Antibody substitutions against a DUF3908 family protein

The target is a DUF3908 family protein from Priestia megaterium, possibly just one domain of it. Its site consists mostly of loops and helices that mix aromatic and charged side chains. The structures and binding changes described here are a computational model's predictions, not observations.

Target: MAYTFGEFKEEVKNRNFFGRQKYVSIVEDIQKLYDESTIKFFYPKNLTNDKEKELYIFFQDGYLLIQVDGQPQNKYQHYYCKPVSKTLVTSEYGVEELKVEFNNSQTLIFNDLADSNSEWRAEYTDYIKELYKII

Starting antibody Fv: VH: EVQLVESGAEVVKPGASVKMSCKASGYTSTLEFMHWIKQTPGQGLEWIGAIGFFRGTASYTQKFKVKATLTSDKSSSTAYMQLSSLTSEDSAVYFCARPALDNHGGLDYWGQGTSVTVSS VL: DIVMTQSPASLTVSLGQRATISCRASKSLYSNDNNYLHWYQQRPGQPPKLLIYLASKLASGVPARFNGSGSGTDFTLNIHPVEEEDAATYYCQHTLQIPTTFGSGTKLEIK

Structure prediction before any mutation:
């Protein structure tokens, strides 16, 4: 199982957490701007690969996308939307990909390998399965 | 600057066990996995498995599931491999290695290797 | 398990010429715009060194005379121009899935 938001918050406090400094300010902003009890799910893309980091936080009314890069600014976008369809692709290794289409024409794709790496793939497979259940 | 330092060479008897270590220094993270690779003289590289520092999750090539036990200690950034019931076929150099987080599993950092010699 | 087949097992190349090493996977390594295939150089008495990751990207500090290409199941490492320091054994590796596996290696000798 990959990180819950609570686990991510605790790991960010650890001096050994990779890239710690850029995530400290993000966790603090989330705590200031949101009631943590309303968070339904946390899905971090690309923490373990070289793609731009994208943190997804799901709420009852839609989702928050936080774009984390090496720039001086972080971008927070809250989308107010409802799912209209969700599609799983599975294999002998479990759940590989989830595609969610929303009523605001946004499409999100979550993929176990692409959003992580070969080491974390199994954790992300479980993460995608849990996300499918709650979205 | 990441450096991986392995424990010293081992000369052991058949049937014994050996436990070797790999300590990461410089930049460390709980997101990392440490990989273990076997190299016998004149032979290629065999991936043994990998061990995570966050949850201690281990994965193995089937051939090594009984032979090897991988553990980690995140507080010291040290990974361990124990080889059991040693035979002459276990005589090899054992490398620890890990990727940089940004290269999708390509093993950028390698230890110097631990030589294990199983002899009567 | 994915089988990685390298060829040739060894080759001898004159200084300044081109060395070409092939790696074939038993299953496509292409997923989500990436080929999960890496190349390593190992000089005698040293650990392997990462040269190329994701089929074609140079690892940090690797000279541009090393070039990786290919997609899916067929991959090539080219070294041009070959220099004396390139005498080594070269390995391919996939990281598409667990277990990851290496090719059997290609020994390059410089004449």
């Amino acid at each position: 199982m990959a990180y819950t938001f609570g686990e991510f918050k605790e790991e960010v406090k650890n001096r050994n957490f990779f890239g710690r400094q850029k995530y400290v300010s993000i966790v603090e902003d989330i705590q200031k701007l949101y009631d943590e009890s309303t968070i339904k799910f946390f899905y971090p893309k690309n923490l373990t690969n070289d793609k731009e980091k994208e943190l997804y936080i799901f709420f009852q009314d839609g989702y928050l996308l936080i774009q984390v890069d090496g720039q001086p600014q972080n971008k927070y976008q809250h989308y107010y939307c409802k799912p209209v369809s969700k599609t799983l692709v599975t294999s002998e290794y479990g759940v590989e990909e989830l595609k969610v289409e929303f009523n605001n024409s946004q499409t999100l794709i979550f993929n176990d390998l692409a959003d992580s790496n070969s080491e974390w793939r199994a954790e992300y497979t479980d993460y995608i399965k849990e996300l499918y259940k709650i979205i | 600057e990441v450096q991986l330092v392995e424990s010293g060479a081992e000369v052991v008897k058949p049937g014994a066990s050996v436990k070797m270590s790999c300590k990461a220094s410089g930049y460390t993270s709980t997101l990392e996995f440490m990989h273990w690779i076997k190299q016998t003289p004149g032979q290629g590289l065999e991936w043994i498995g990998a061990i995570g520092f966050f949850r201690g999750t281990a994965s193995y090539t089937q051939k090594f599931k009984v032979k090897a036990t991988l553990t980690s200690d995140k507080s010291s950034s040290t990974a361990y491999m124990q080889l059991s019931s040693l035979t002459s076929e276990d005589s090899a150099v054992y490398f620890c290695a890990r990727p940089a987080l940004d290269n999708h599993g390509g093993l950028d950092y390698w230890g110097q290797g631990t030589s294990v010699t199983v002899s009567s | 398990d994915i089988v990685m087949t390298q060829s040739p097992a060894s080759l001898t190349v004159s200084l300044g010429q081109r060395a070409t090493i092939s790696c074939r996977a038993s299953k496509s390594l292409y997923s989500n715009d990436n080929n999960y295939l890496h190349w390593y150089q190992q000089r005698p008495g040293q650990p392997p060194k990462l040269l190329i990751y994701l089929a074609s990207k140079l690892a940090s500090g690797v000279p541009a005379r090393f070039n990786g290409s290919g997609s899916g199941t067929d991959f090539t490492l080219n070294i041009h121009p070959v220099e004396e320091e390139d005498a080594a054994t070269y390995y391919c590796q996939h990281t598409l899935q667990i277990p990851t596996t290496f090719g059997s290696g290609t020994k390059l000798e410089i004449k």

Heavy- and light-chain residues carry the prefixes H: and L:, and unprefixed residues are the target's. Numbering is sequential along each chain. Each variant is built on the parent sequence, the best design so far.

Q: Does H:L31P + H:F33W improve predicted binding over the parent sequence?

A: No, predicted binding declines sharply, and the variant cannot be placed reliably. In CDR-H1, H:Leu31 lies against Tyr3, Phe17, Thr48 and Trp120 and hydrogen-bonds to Trp120 through its backbone, while H:Phe33 meets Glu119 and Trp120. Proline may distort that backbone, or tryptophan may crowd its neighbors.

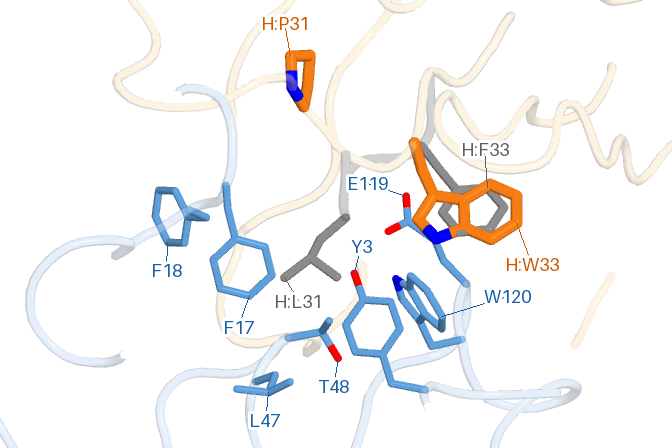
H:L31P + H:F33W, laid onto the earlier pose near Tyr3, Phe17, Glu119 and Trp120, with old side chains gray, new ones orange and target residues blue. Throughout, dashed lines are the polar contacts of just the one model drawn; only those that persist from model to model count as bonds in the text.

Q: Is H:T30I + L:Y36W + L:Q97E expected to keep, gain or lose binding?

A: It is likely to lose binding, and its placement is uncertain. Isoleucine cannot reproduce H:Thr30's hydrogen bond to Glu11. The other substitutions enlarge the ring beside Leu113 and put a charge where L:Gln97 hydrogen-bonds to Tyr93, so any of them could be responsible.

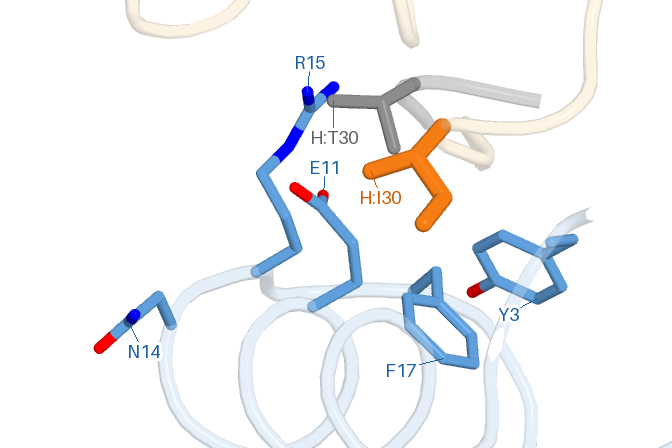
H:T30I near Glu11, Asn14 and Phe17.

Q: Would H:R55Y outcompete the parent sequence?

A: Plausibly not; they are evenly matched in the model. H:Arg55, in CDR-H2, forms a salt bridge with Glu7 and a hydrogen bond to the Met1 backbone. Tyrosine instead hydrogen-bonds to Glu7 and rests against it and Trp120, apparently an even trade. Arginine stays.

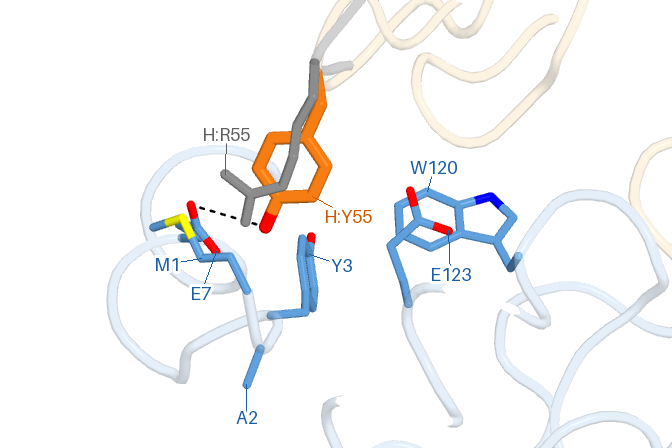
H:R55Y near Met1, Glu7 and Trp120.

Q: Does H:L31Y + H:D102T improve predicted binding?

A: Yes, predicted binding improves, and both substitutions enter the parent sequence. H:Tyr31 keeps leucine's partners, offering a ring to a largely aromatic patch. In CDR-H3, H:Thr102 removes a negative charge beside Asp50, probably easing repulsion, and adds a backbone hydrogen bond to it. H:Ser29 and H:Thr30 also gain hydrogen bonds to the Phe18 and Asn16 backbones, respectively. Neither substitution can be credited alone.

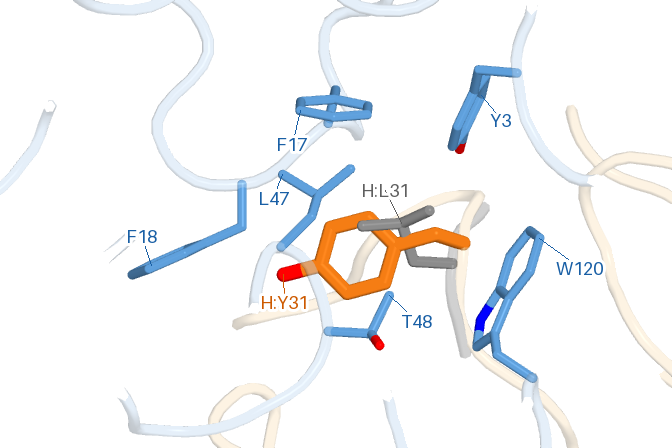
H:L31Y among Tyr3, Phe17, Thr48 and Trp120.

Q: Is L:I98L expected to keep, gain or lose binding?

A: It is likely to keep about the same binding. In CDR-L3, isoleucine only grazes Ser118, whereas leucine reaches Glu119. L:Lys27 gains contact with Tyr93, but H:Ser29 loses Phe17 and Phe18, perhaps canceling the benefit. The substitution is not adopted here.

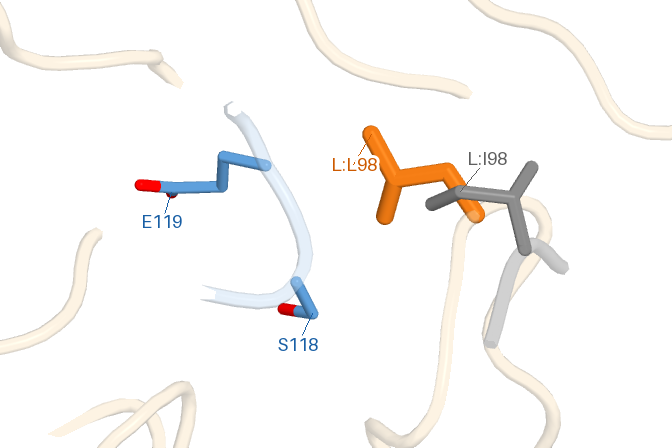
L:I98L beside Ser118 and Glu119.

Q: Would H:Y31F + L:L96W outcompete the parent sequence?

A: No, the model suggests it would lose. Lacking the hydroxyl, H:Phe31 keeps its aromatic partners but loses Thr48. L:Trp96 retains the backbone hydrogen bond to Arg121 and adds contact with Val95 and Leu113, while H:Ser29 leaves Phe17 and Phe18. Either substitution could explain the decline.

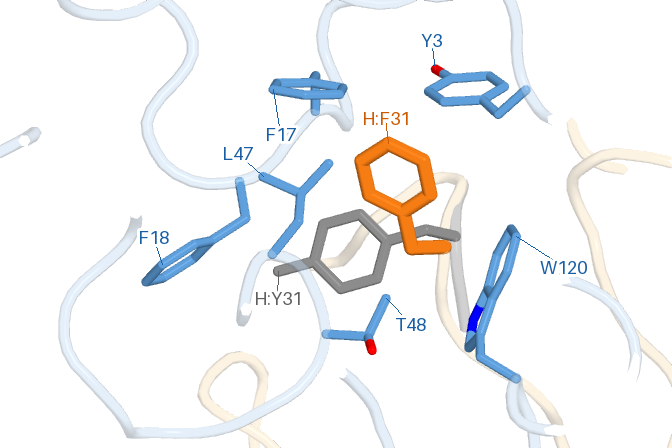
H:Y31F near Tyr3, Phe17, Thr48 and Trp120.

Q: Does H:F33R improve predicted binding?

A: No, predicted binding falls steeply, with no dependable pose. Arginine might seem a good partner for Glu119, but phenylalanine's flat, nonpolar face probably matters more, resting against both that residue and Trp120.

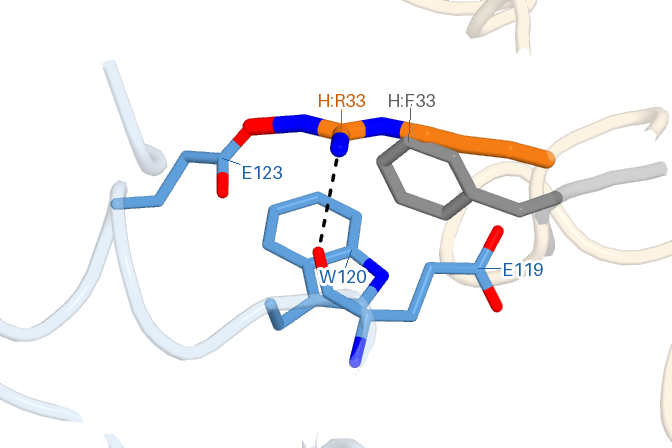
H:F33R near Glu119, Trp120 and Glu123.

Q: Is H:H35N expected to keep, gain or lose binding?

A: It is likely to lose a great deal, and the model finds no convincing placement. H:His35, in CDR-H1, both hydrogen-bonds to Glu119 and lies against it. Asparagine can donate a hydrogen bond, but is shorter and lacks the ring that may make this fit snug.

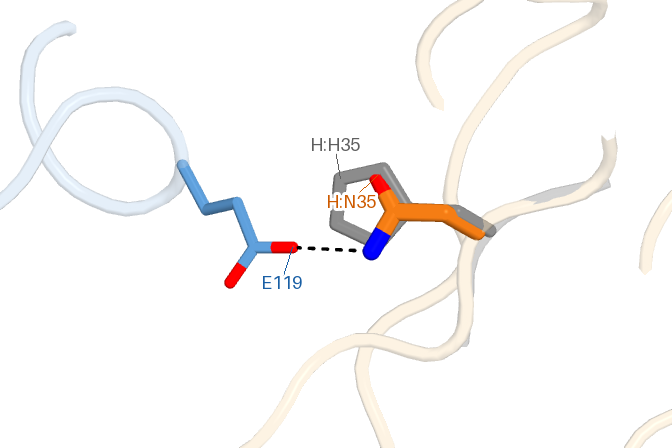
H:H35N beside Glu119.

Q: Would H:T30N + H:H35N + H:G105L outcompete the parent sequence?

A: No, it would plausibly lose in the model. H:Asn30 trades threonine's hydrogen bonds with Glu11 and Asn16 for contact with Phe17 and Phe18. H:Leu105 reaches Asn117 and Ser118, where glycine had no steady contact, but H:Tyr27 loses Phe18. Here H:Asn35 does hydrogen-bond to Glu119, without histidine's close packing, suggesting that the bond alone is not enough.

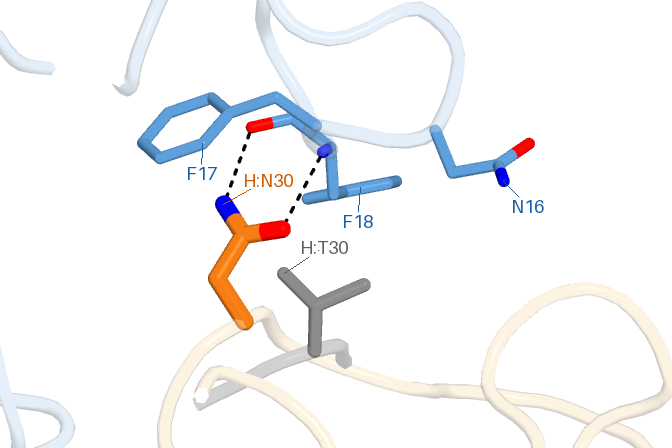
H:T30N near Asn16, Phe17 and Phe18, with the old binder laid onto the new pose.

Q: Does H:T28D + L:L96Y + L:I98L improve predicted binding?

A: No, predicted binding drops greatly, and no trustworthy pose emerges. L:I98L was neutral alone, so suspicion falls on the new charge where H:Thr28 brushes Asn16 and Phe18, or on the ring replacing L:Leu96, whose backbone bonds to Arg121.

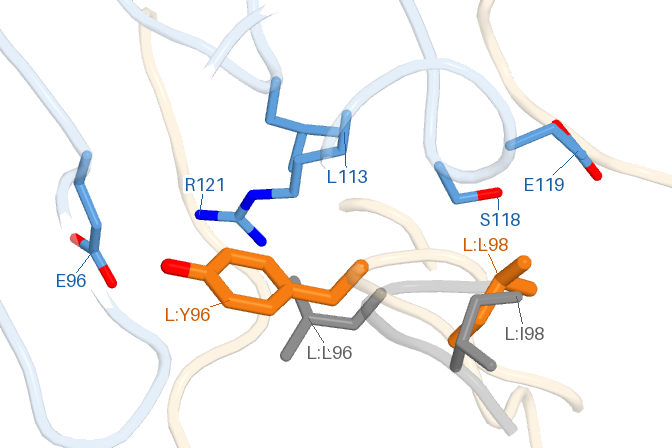
L:L96Y + L:I98L near Leu113, Glu119 and Arg121.

Q: Is H:H35A expected to keep, gain or lose binding?

A: It is likely to lose heavily, with no reliable placement. Alanine can neither hydrogen-bond to Glu119 through its side chain nor fill histidine's space. Together with the asparagine result, this suggests that the site needs both features.

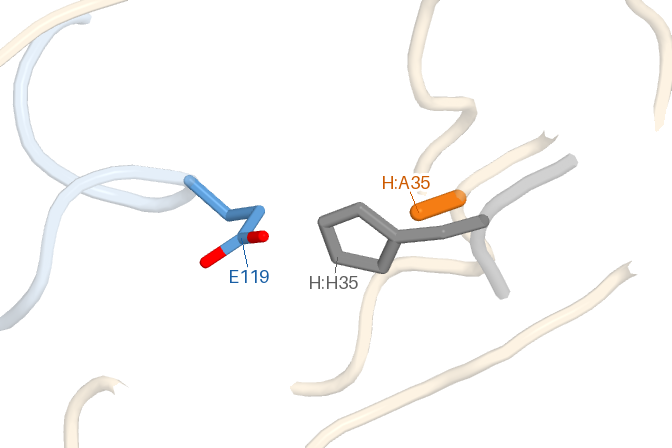
H:H35A beside Glu119.

Q: Would H:G106A + L:L29I + L:Q97F outcompete the parent sequence?

A: Yes, the model suggests it would, and all three are carried forward. L:Phe97 gives up glutamine's hydrogen bond to Tyr93 but lies against Tyr93 and Arg121, both suitable partners for a ring. H:106 and L:29 have no steady target contact before or after, though they may shape their loops. Elsewhere, H:Tyr31 gains a hydrogen bond to Tyr3, and H:Ser29 loses contacts. The credit cannot be divided.

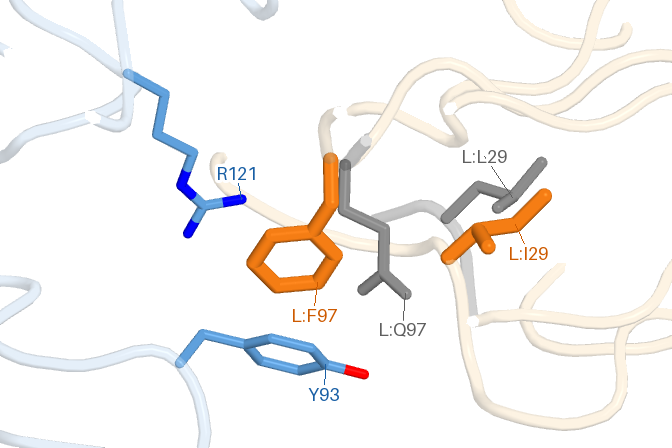
L:Q97F + L:L29I, with Tyr93 and Arg121 drawn.

Q: Does L:I98L improve predicted binding over this new parent sequence?

A: Yes, predicted binding improves, and leucine is kept. It settles against Glu119, which isoleucine only skims, although L:Phe97 loses Arg121. The same Glu119 contact brought no gain earlier, so the benefit seems to depend on the surrounding sequence.

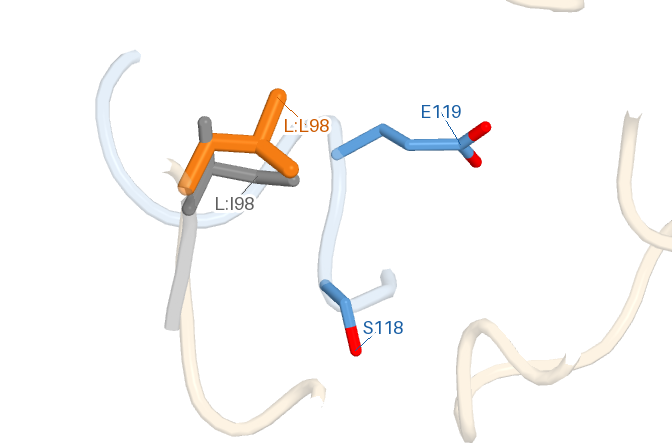
L:I98L near Ser118 and Glu119.

Q: Is L:F97K expected to keep, gain or lose binding?

A: It is likely to lose binding. Lysine still touches Tyr93, but a flexible, charged chain probably matches that ring less well than phenylalanine does. H:Leu101 also loses its backbone hydrogen bond with Asp50.

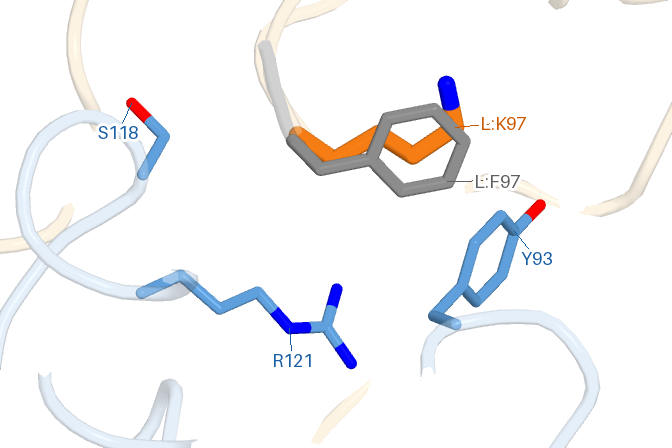
L:F97K near Tyr93 and Arg121.

Q: Would H:P99E outcompete the parent sequence?

A: No, it is predicted to lose by a wide margin. H:Pro99, in CDR-H3, sits against Glu119. With glutamate there, the antibody takes a different pose, and the new residue hydrogen-bonds to Ser118. Repulsion from Glu119 and the loss of proline's rigidity are both plausible causes.

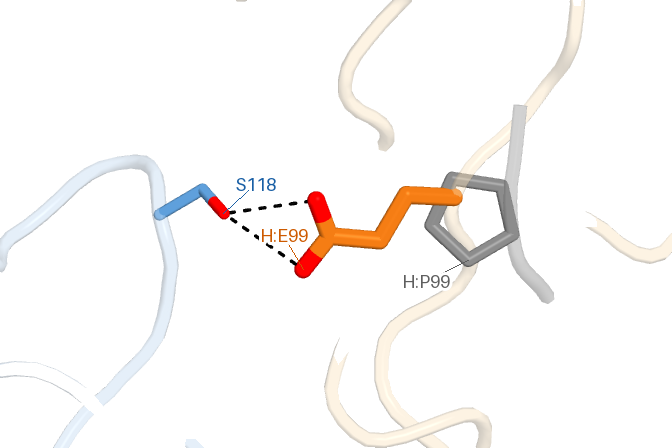
H:P99E beside Ser118, with the old binder laid onto the new pose.

Q: Does H:Y31L + L:N32Y + L:F97Y improve predicted binding?

A: No, predicted binding declines. H:Leu31 loses tyrosine's hydrogen bond and contact with Tyr3. L:Tyr32 keeps asparagine's partners, Asn111 and Ala114, and adds a hydrogen bond to Glu97, while L:Tyr97 adds one to Glu96 and touches Arg121. These gains may not offset the loss at Tyr3, together with the loss of L:Leu98's contact with Glu119 and H:Leu101's bond with Asp50.

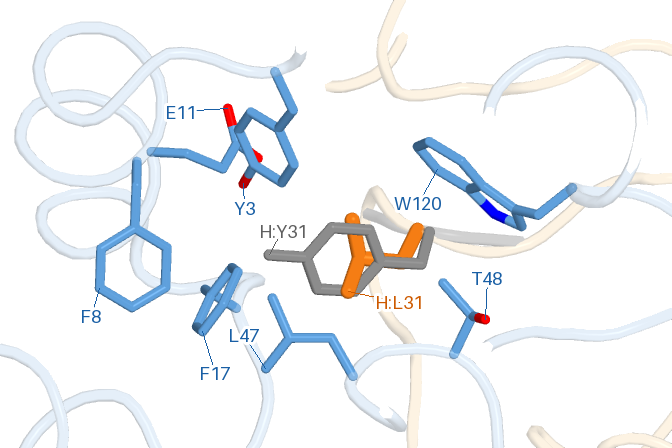
H:Y31L among Tyr3, Phe17, Thr48 and Trp120.

The best design overall carries H:L31Y + H:D102T + H:G106A + L:L29I + L:Q97F + L:I98L. Its predicted binding is far better than the starting antibody's, and its modelled interface is moderately confident.

Final design: VH: EVQLVESGAEVVKPGASVKMSCKASGYTSTYEFMHWIKQTPGQGLEWIGAIGFFRGTASYTQKFKVKATLTSDKSSSTAYMQLSSLTSEDSAVYFCARPALTNHGALDYWGQGTSVTVSS VL: DIVMTQSPASLTVSLGQRATISCRASKSIYSNDNNYLHWYQQRPGQPPKLLIYLASKLASGVPARFNGSGSGTDFTLNIHPVEEEDAATYYCQHTLFLPTTFGSGTKLEIK

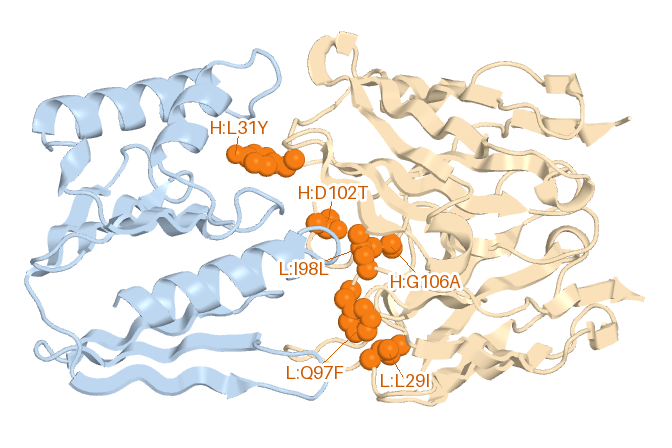
The whole final complex, with the target pale blue, the binder pale orange and side chains that differ from the start as orange spheres.

The predictions favor a close fit around Glu119 and Trp120: phenylalanine at H:33, histidine at H:35 and proline at H:99, with leucine at L:98 helping in the later sequence. They favor a ring at L:97 against Tyr93, and tyrosine at H:31 among Tyr3, Phe17 and Trp120. Threonine appears to suit both H:30, bonding to Glu11, and H:102, beside Asp50, although these substitutions and those at H:31 were never tested alone. At H:55, either arginine or tyrosine can engage Glu7.

The predictions argue against charge at H:33, H:99 or L:97, and against shrinking H:35. Variants with larger rings at L:96 also fare worse, though always alongside other substitutions. Extra contacts at the edges bring no predicted advantage when those at the center are weakened.